# Designing a nanobody against YgiN

The target was YgiN, a bacterial quinol monooxygenase, and the binder was a nanobody of 113 residues.

Target sequence: MKFIKSAFTILALIFLTYSCGVQNKMKTTTPRDEMLIRISEIKIEEQYLEEYIKILKYEAEASVRLEPGVISIYPMFQKENPTEIRILEIYADNEAYKAHLETPHFKEYKSSTLNMVESLKLIDMEAIDGETMSKIFKKLE

Starting nanobody: DVQLVESGGGLVQPGGSLRLSCAASESSFSKRKMAWYRQGPGEQRELVAVIFAEGIPQYADSVKGRFTISRDNAKNMVYLLMSNLRPEDTAVYYCNRNENSPWGQGTQVTVSS

Computed backbone of the complex, before any changes:
């Protein structure tokens, strides 16, 4: 950056970057403060469980690999009630969530599983300690 | 036993709208997924839309963006608002909780110019 080229040019550039960059940088947000965190509670009709798990595994893998804004799609089932699925979903922000809904892999998941789902609850969550979350996942590396 | 009464069908021109209603007589209605199905002439019955107990809707690709499913748990009612109707939407429409539960009589929707 050549801050000495002219006072007016430098002031104009600083003002433009200050208006946009400072607003973006001066927000109190970190990725953790804007994260959308959700537990999906899903019950699958027993006859479809095996097929559903294959589809869900593909969707979760594709989402994490292809979408930088998908921090977690971590599907689980209850050990004693395998048709009871739980998904820990973490998105970087609301825009990341909206983008996720428009992906081909998510749309294919929804269309393919429409007749397999017996119940669905989406439970919004708040992190108790967002600072520790990134350390937990690094232990798997 | 659940009694399901579909209503609101009729004859409509392409591009028109209809609102279907489903009255259920079961006390556990508010805890159940409900769905709309349809069966066209010579076709198998197909799933059109679902609405879960908490009110989350899902749709078949063929109707997404044109149909809206909703529920009123206080009245034990499920609705299907059909917009921008096409001749391909001509069918008998049924509400049910799943494919294995007894069916109602259905309501005929005919889209014809």
């Amino acid at each position: 950056m050549k801050f000495i080229k002219s006072a007016f040019t430098i002031l104009a550039l600083i003002f433009l970057t200050y208006s946009c960059g400072v607003q973006n940088k001066m927000k109190t947000t970190t990725p953790r403060d804007e994260m959308l965190i959700r537990i999906s509670e899903i019950k699958i009709e027993e006859q479809y469980l095996e097929e559903y798990i294959k589809i869900l595994k593909y969707e979760a893998e594709a989402s994490v690999r292809l979408e930088p804004g998908v921090i977690s799609i971590y599907p689980m089932f209850q050990k004693e009630n395998p048709t009871e699925i739980r998904i820990l979903e973490i998105y970087a922000d609301n825009e990341a969530y909206k983008a996720h809904l428009e992906t081909p892999h998510f749309k294919e998941y929804k269309s393919s599983t429409l007749n397999m789902v017996e119940s669905l609850k989406l439970i919004d969550m708040e992190a108790i300690d967002g600072e520790t979350m990134s350390k937990i996942f690094k232990k798997l590396e | 036993d659940v009694q399901l009464v579909e209503s609101g069908g009729g004859l409509v021109q392409p591009g028109g709208s209809l609102r279907l209603s489903c009255a259920a007589s079961e006390s556990s209605f508010s805890k159940r997924k409900m769905a709309w199905y349809r069966q066209g002439p010579g076709e198998q019955r197909e799933l059109v839309a679902v609405i879960f107990a908490e009110g989350i809707p899902q749709y078949a690709d063929s109707v997404k963006g044109r149909f809206t499913i909703s529920r009123d748990n206080a009245k034990n009612m499920v609705y299907l608002l059909m917009s921008n109707l096409r001749p391909e939407d001509t069918a008998v429409y049924y509400c049910n909780r799943n494919e294995n539960s007894p069916w109602g009589q259905g309501t005929q929707v005919t889209v014809s110019s």

Residues are numbered sequentially along each chain, not by an antibody scheme. All structures and effects on binding were computed, and none was measured.

The site on the target comprised a strand from Glu118 to Leu122, the loop residues Glu45 and Val117, and the helical residues Gln47, Tyr48, Ser111, Leu114 and Asn115.

At the start, the nanobody's CDR2 lay along that strand: Phe52 against target residues Val117 to Leu120, Glu54 against Lys121, and Ile56 against Leu120 and Leu122. From CDR1, Lys33 formed a salt bridge with target Glu45, hydrogen-bonded to the Val117 backbone and rested on Glu118. Framework Leu47 met the target's Leu114 and Asn115.

Each round edited the parent, meaning the best design so far, and was compared with it.

## The target strand and Glu45

Round 1 introduced Phe52Asn/Tyr59Phe/Glu99Leu, and computed binding went down sharply. The variant could not be placed reliably on the target. Phe52 had covered target Val117 to Leu120, whereas Tyr59 in CDR2 only grazed Leu114 and Glu99 in CDR3 only grazed Tyr48. Trading a broad ring for a small amide was the likeliest cause, though the edits were not separated.

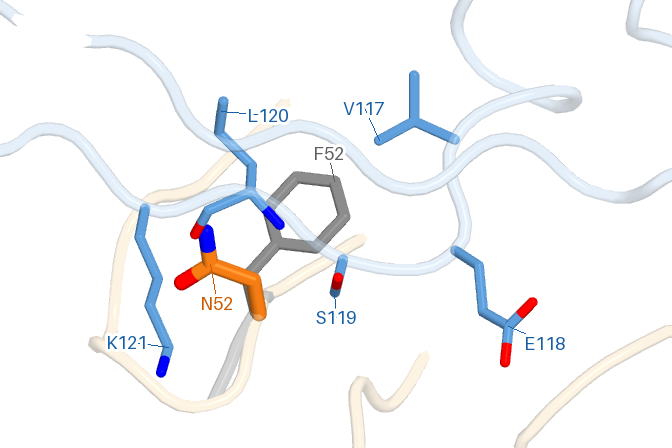
Phe52Asn, laid onto the parent's pose by target Val117 to Lys121, with the old side chain gray, the new one orange and target residues blue. Throughout, dashed lines are the polar contacts of just the one model drawn; a bond that most other predictions lack is treated as absent in the text.

With Lys33Thr/Phe52Leu/Glu54Asp in round 2, predicted affinity decreased greatly, and no dependable pose emerged. Threonine lacked the charge and reach that lysine had offered target Glu45, leucine had no flat face for the strand, and aspartate shortened the side chain beside Lys121. Any of these could have contributed.

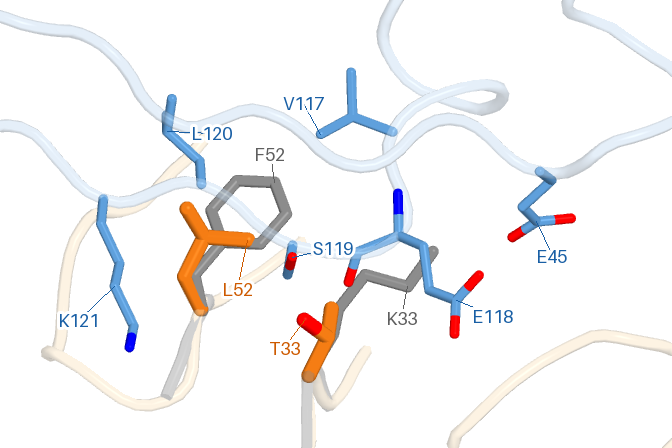
Phe52Leu and Lys33Thr, laid onto the parent's pose, with target Glu45 and Val117 to Lys121.

Round 3 tested Phe52Arg alone, which was predicted to be strongly deleterious. The complex no longer had a well-defined arrangement. Arginine might seem a natural partner for target Glu118, but a flexible, charged chain probably could not replace a rigid ring lying across Val117 to Leu120.

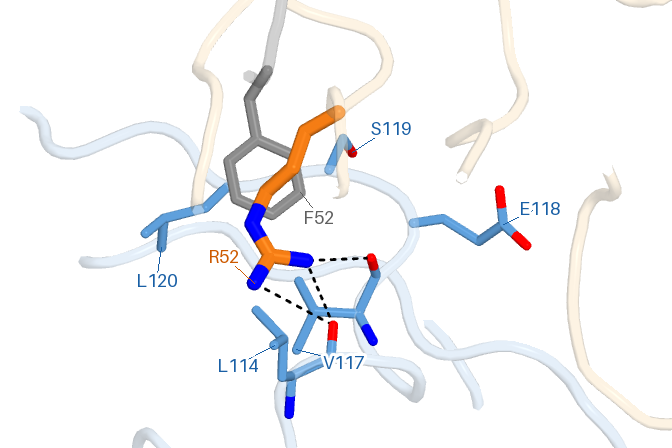
Phe52Arg with target Leu114 and Val117 to Leu120.

In round 4, Lys33Ala sent computed binding far down and left the nanobody's position uncertain. A methyl group could supply neither the salt bridge to target Glu45 nor the hydrogen bond to the Val117 backbone, and it offered little surface to Glu118. This single edit suggested that lysine anchored the interface, without showing which of its contacts mattered most. The starting design remained the parent.

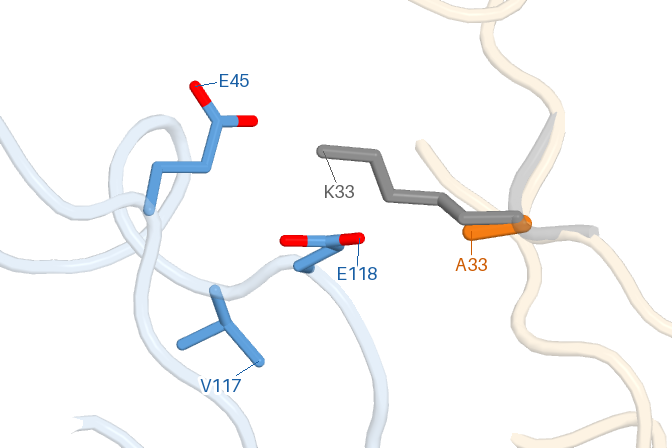
Lys33Ala, laid onto the parent's pose, with target Glu45, Val117 and Glu118.

## The helical side and the rim

Round 5 made the CDR2 edit Gln58Gly, and predicted affinity increased. Glutamine had brushed target Lys110, Leu114 and Leu120, while glycine kept only a light touch on Leu114. The contacts therefore did not explain the gain. Glycine may have relieved crowding or allowed a more comfortable backbone conformation. This variant became the parent.

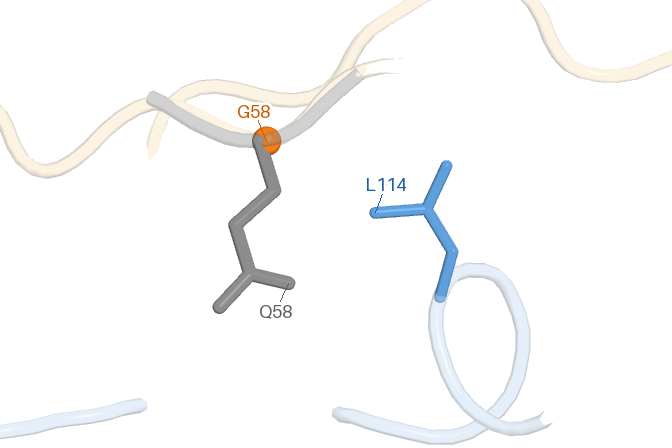
Gln58Gly near target Leu114, with the old binder laid onto the new pose.

Tyr59Val, in round 6, was predicted to be neutral. Both side chains made only glancing contact with target Leu114, so the aromatic ring and its hydroxyl apparently added little at this edge. The parent kept Tyr59.

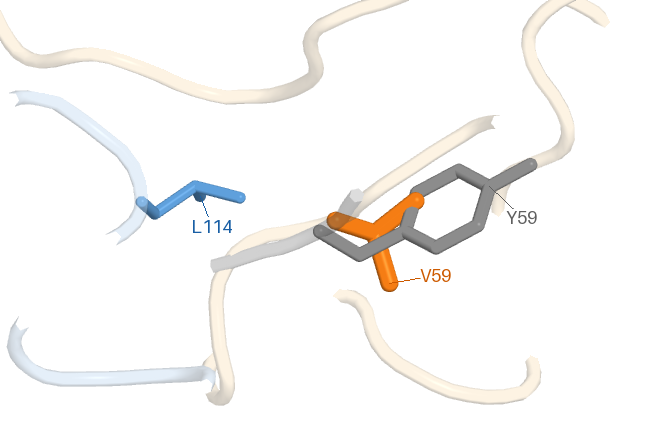
Tyr59Val near target Leu114, with the old binder laid onto the new pose.

Round 7 brought Asn98Tyr into CDR3, and computed binding went down steeply, with no trustworthy pose. Asn98 had only skimmed target Glu45, too little contact to account for such a loss. Perhaps the ring crowded the nearby Lys33 salt bridge, or asparagine helped shape CDR3. A residue that contributes little contact can still be sensitive to replacement.

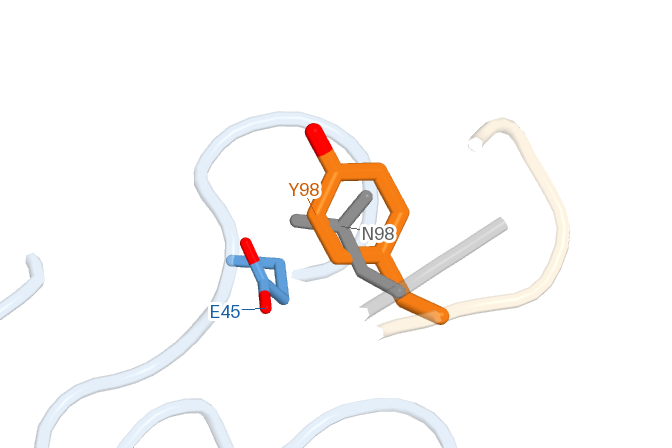
Asn98Tyr with target Glu45.

For Ile56Asp/Gly58Asp/Glu99Gln in round 8, predicted affinity decreased markedly, and the binding geometry was unresolved. Ile56 had leaned on target Leu120 and Leu122, and Gly58 sat near Leu114, so both aspartates put charge beside nonpolar surface, where shedding water is costly. In this parent, Glu99 also hydrogen-bonded to target Tyr48, a bond that an uncharged amide might weaken. The individual effects were unknown.

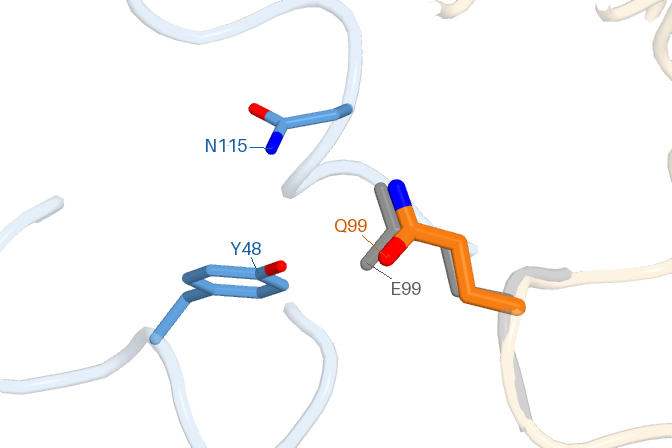
Glu99Gln, laid onto the parent's pose, with target Tyr48 and Asn115.

## CDR2 along the strand

Round 9 tried Phe52Tyr, which was predicted to be beneficial. Tyrosine covered the same target residues, Val117 to Leu120, and no new hydrogen bond appeared to explain the improvement. Plausibly the ring preserved the fit while its hydroxyl suited the partly polar surroundings of Glu118 and Ser119. Tyr52 was carried forward alongside Gly58.

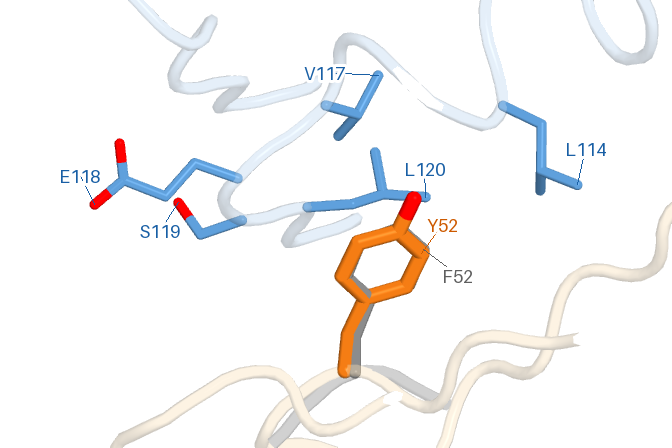
Phe52Tyr with target Leu114 and Val117 to Leu120.

Glu54Asp/Gly58Pro/Asn98Leu followed in round 10, and computed binding fell a long way. No convincing complex was obtained. Aspartate shortened the side chain that had lain against target Lys121, proline restricted the backbone near Leu114, and leucine put a nonpolar group beside Glu45. Rounds 5 and 7 made positions 58 and 98 reasonable suspects, but neither was isolated here.

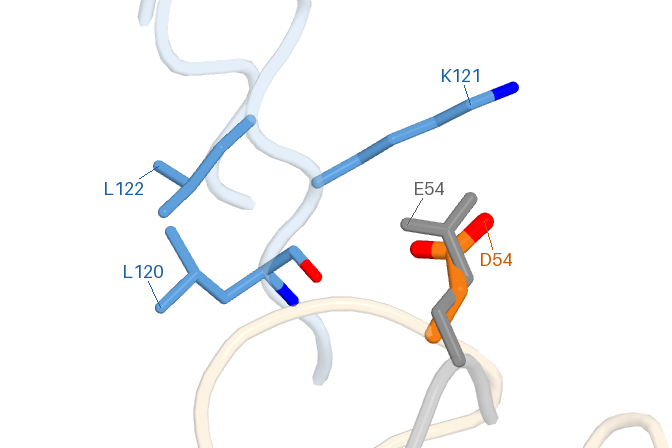
Glu54Asp with target Leu120, Lys121 and Leu122.

Round 11 combined Lys33Leu/Tyr52Phe/Tyr59Gln and was predicted to be highly deleterious, leaving the pose in doubt. Phenylalanine had already supported a pose along the strand, and position 59, at the margin by target Leu114, had tolerated valine. Suspicion thus fell mainly on Lys33Leu: leucine had bulk, but no way to bond with target Glu45 or the Val117 backbone.

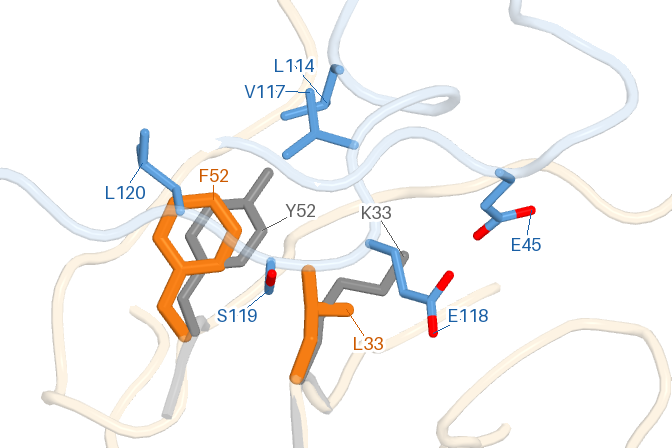
Tyr52Phe and Lys33Leu, laid onto the parent's pose, with target Glu45, Leu114 and Val117 to Leu120.

In round 12, Tyr52Ile caused a large decrease in predicted affinity. Isoleucine still contacted target Val117 to Leu120, but its neighbours rearranged. The nanobody's Lys33 exchanged its hydrogen bond to the Val117 backbone for one to the Asn115 backbone, and Ile56 lost contact with Leu122. Its Ala53 gained a backbone-to-backbone hydrogen bond with target Glu118, and its Glu54 bonded to Ser119.

Those new bonds did not compensate. The inference was that position 52 needed the shape of an aromatic ring, which may also have kept its neighbours aligned, and that being hydrophobic was not enough.

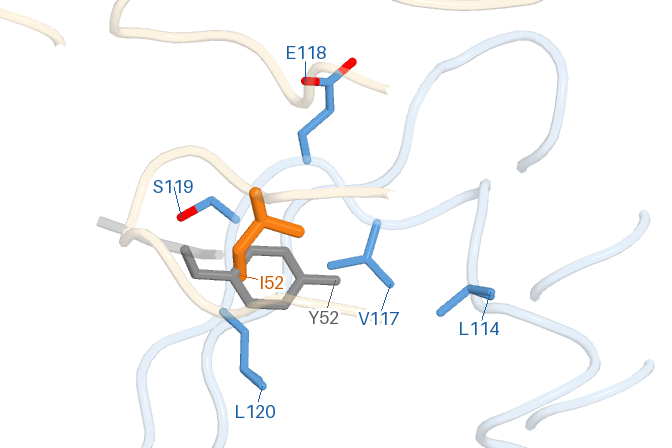
Tyr52Ile with target Leu114 and Val117 to Leu120.

Round 13 introduced Ser28Thr/Glu54Ser/Ser101Ala, and computed binding went up. Position 28 in CDR1 and position 101 in CDR3 had no persistent target contact before or after. Glu54 had rested against target Lys121 without a salt bridge, and serine retained that contact while adding a hydrogen bond to the Leu120 backbone. A short hydroxyl side chain can suit the exposed backbone of a strand, making Ser54 the likeliest source of the gain, although it was not tested alone. All three edits entered the parent.

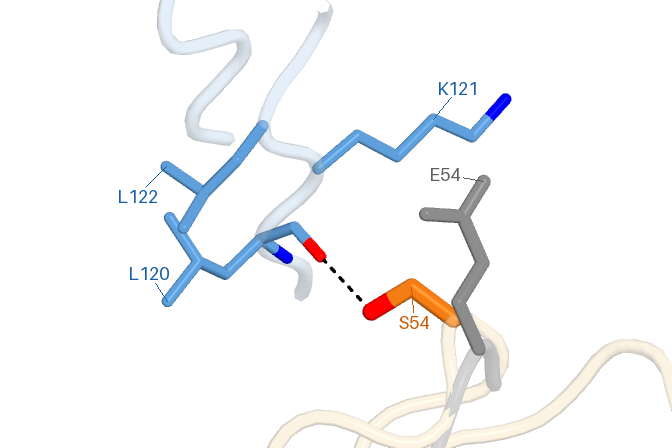
Glu54Ser with target Leu120, Lys121 and Leu122.

## Where the strand meets the helix

Tyr52Ser/Gly58Tyr/Asn98Thr, in round 14, was predicted to be severely deleterious, and the nanobody had no settled position. Serine removed the ring from target Val117 to Leu120, tyrosine added bulk beside Leu114, and threonine introduced a branched side chain near Glu45. Losing the ring might have sufficed, given rounds 3 and 12, so little could be concluded about the other edits.

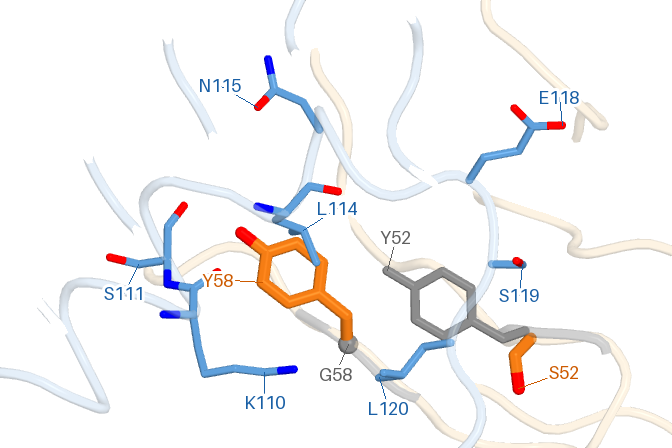
Tyr52Ser and Gly58Tyr, laid onto the parent's pose, with target Lys110, Ser111, Leu114, Asn115 and Glu118 to Leu120.

Predicted affinity decreased heavily with Tyr52Arg/Ser54Ala/Gly58Asp in round 15, and the pose was unreliable. Arginine at 52, over the target strand, had already been strongly unfavourable by itself. In addition, alanine removed the hydroxyl from the residue that bonded to target Leu120, and aspartate brought charge close to Leu114.

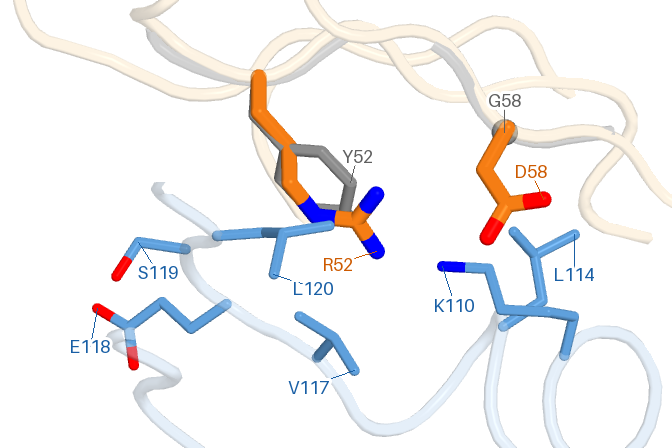
Tyr52Arg and Gly58Asp, laid onto the parent's pose, with target Lys110, Leu114 and Val117 to Leu120.

Round 16 applied Ser54Ile/Gly58Leu/Tyr59His, and computed binding dropped substantially. Although Lys33 and Tyr52 were intact, no credible pose resulted. Isoleucine placed a bulky nonpolar group where serine had bonded to the target's Leu120 backbone, while leucine and histidine altered the light contacts with Leu114. Crowding at 54 or 58 was plausible, but the edits could not be disentangled.

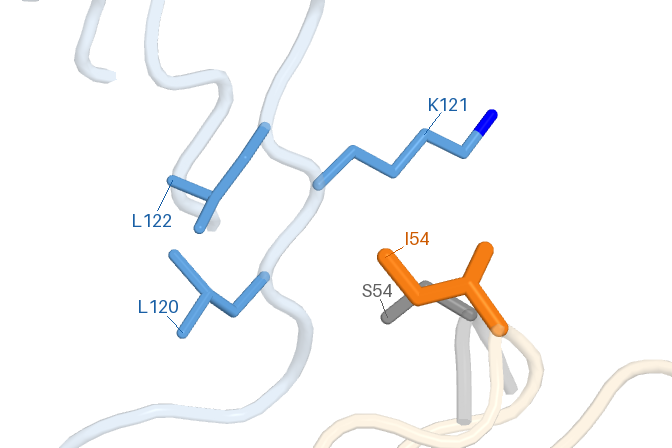
Ser54Ile, laid onto the parent's pose, with target Leu120, Lys121 and Leu122.

## The complete interface

The best design came from round 13 and carried Ser28Thr/Phe52Tyr/Glu54Ser/Gln58Gly/Ser101Ala. Its predicted affinity was far higher than that of the starting nanobody, though its interface was modelled with only moderate confidence.

Final nanobody: DVQLVESGGGLVQPGGSLRLSCAASESTFSKRKMAWYRQGPGEQRELVAVIYASGIPGYADSVKGRFTISRDNAKNMVYLLMSNLRPEDTAVYYCNRNENAPWGQGTQVTVSS

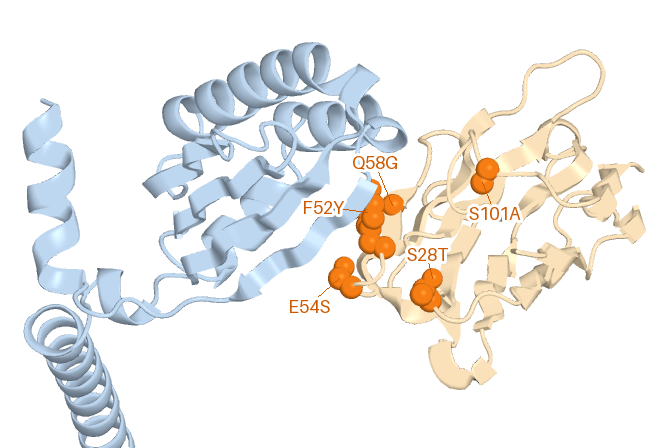
The whole final complex, with the target pale blue, the nanobody pale orange and side chains that differ from the start as orange spheres.

## What this target wants from a binder

The predictions favoured two anchors on the nanobody: a lysine at 33, reaching target Glu45 and the Val117 backbone, and an aromatic ring at 52, preferably tyrosine, lying across Val117 to Leu120. Single edits supported both.

Around them, the favoured design had a small, polar serine at 54, bonded to the target's Leu120 backbone, and a nonpolar isoleucine at 56, against Leu120, Lys121 and Leu122. Evidence for those preferences came from combined edits. The nanobody's Leu47 and Val50, never varied, provided hydrophobic cover for target Leu114. Glycine was favoured over glutamine at 58, and position 59 accepted valine as readily as tyrosine.

The predictions argued against removing the lysine at 33, replacing the ring at 52 with a charged or aliphatic side chain, and putting tyrosine at 98. More tentatively, they disfavoured charge beside the target's leucines, bulky nonpolar groups at 54, and large or rigid residues at 58.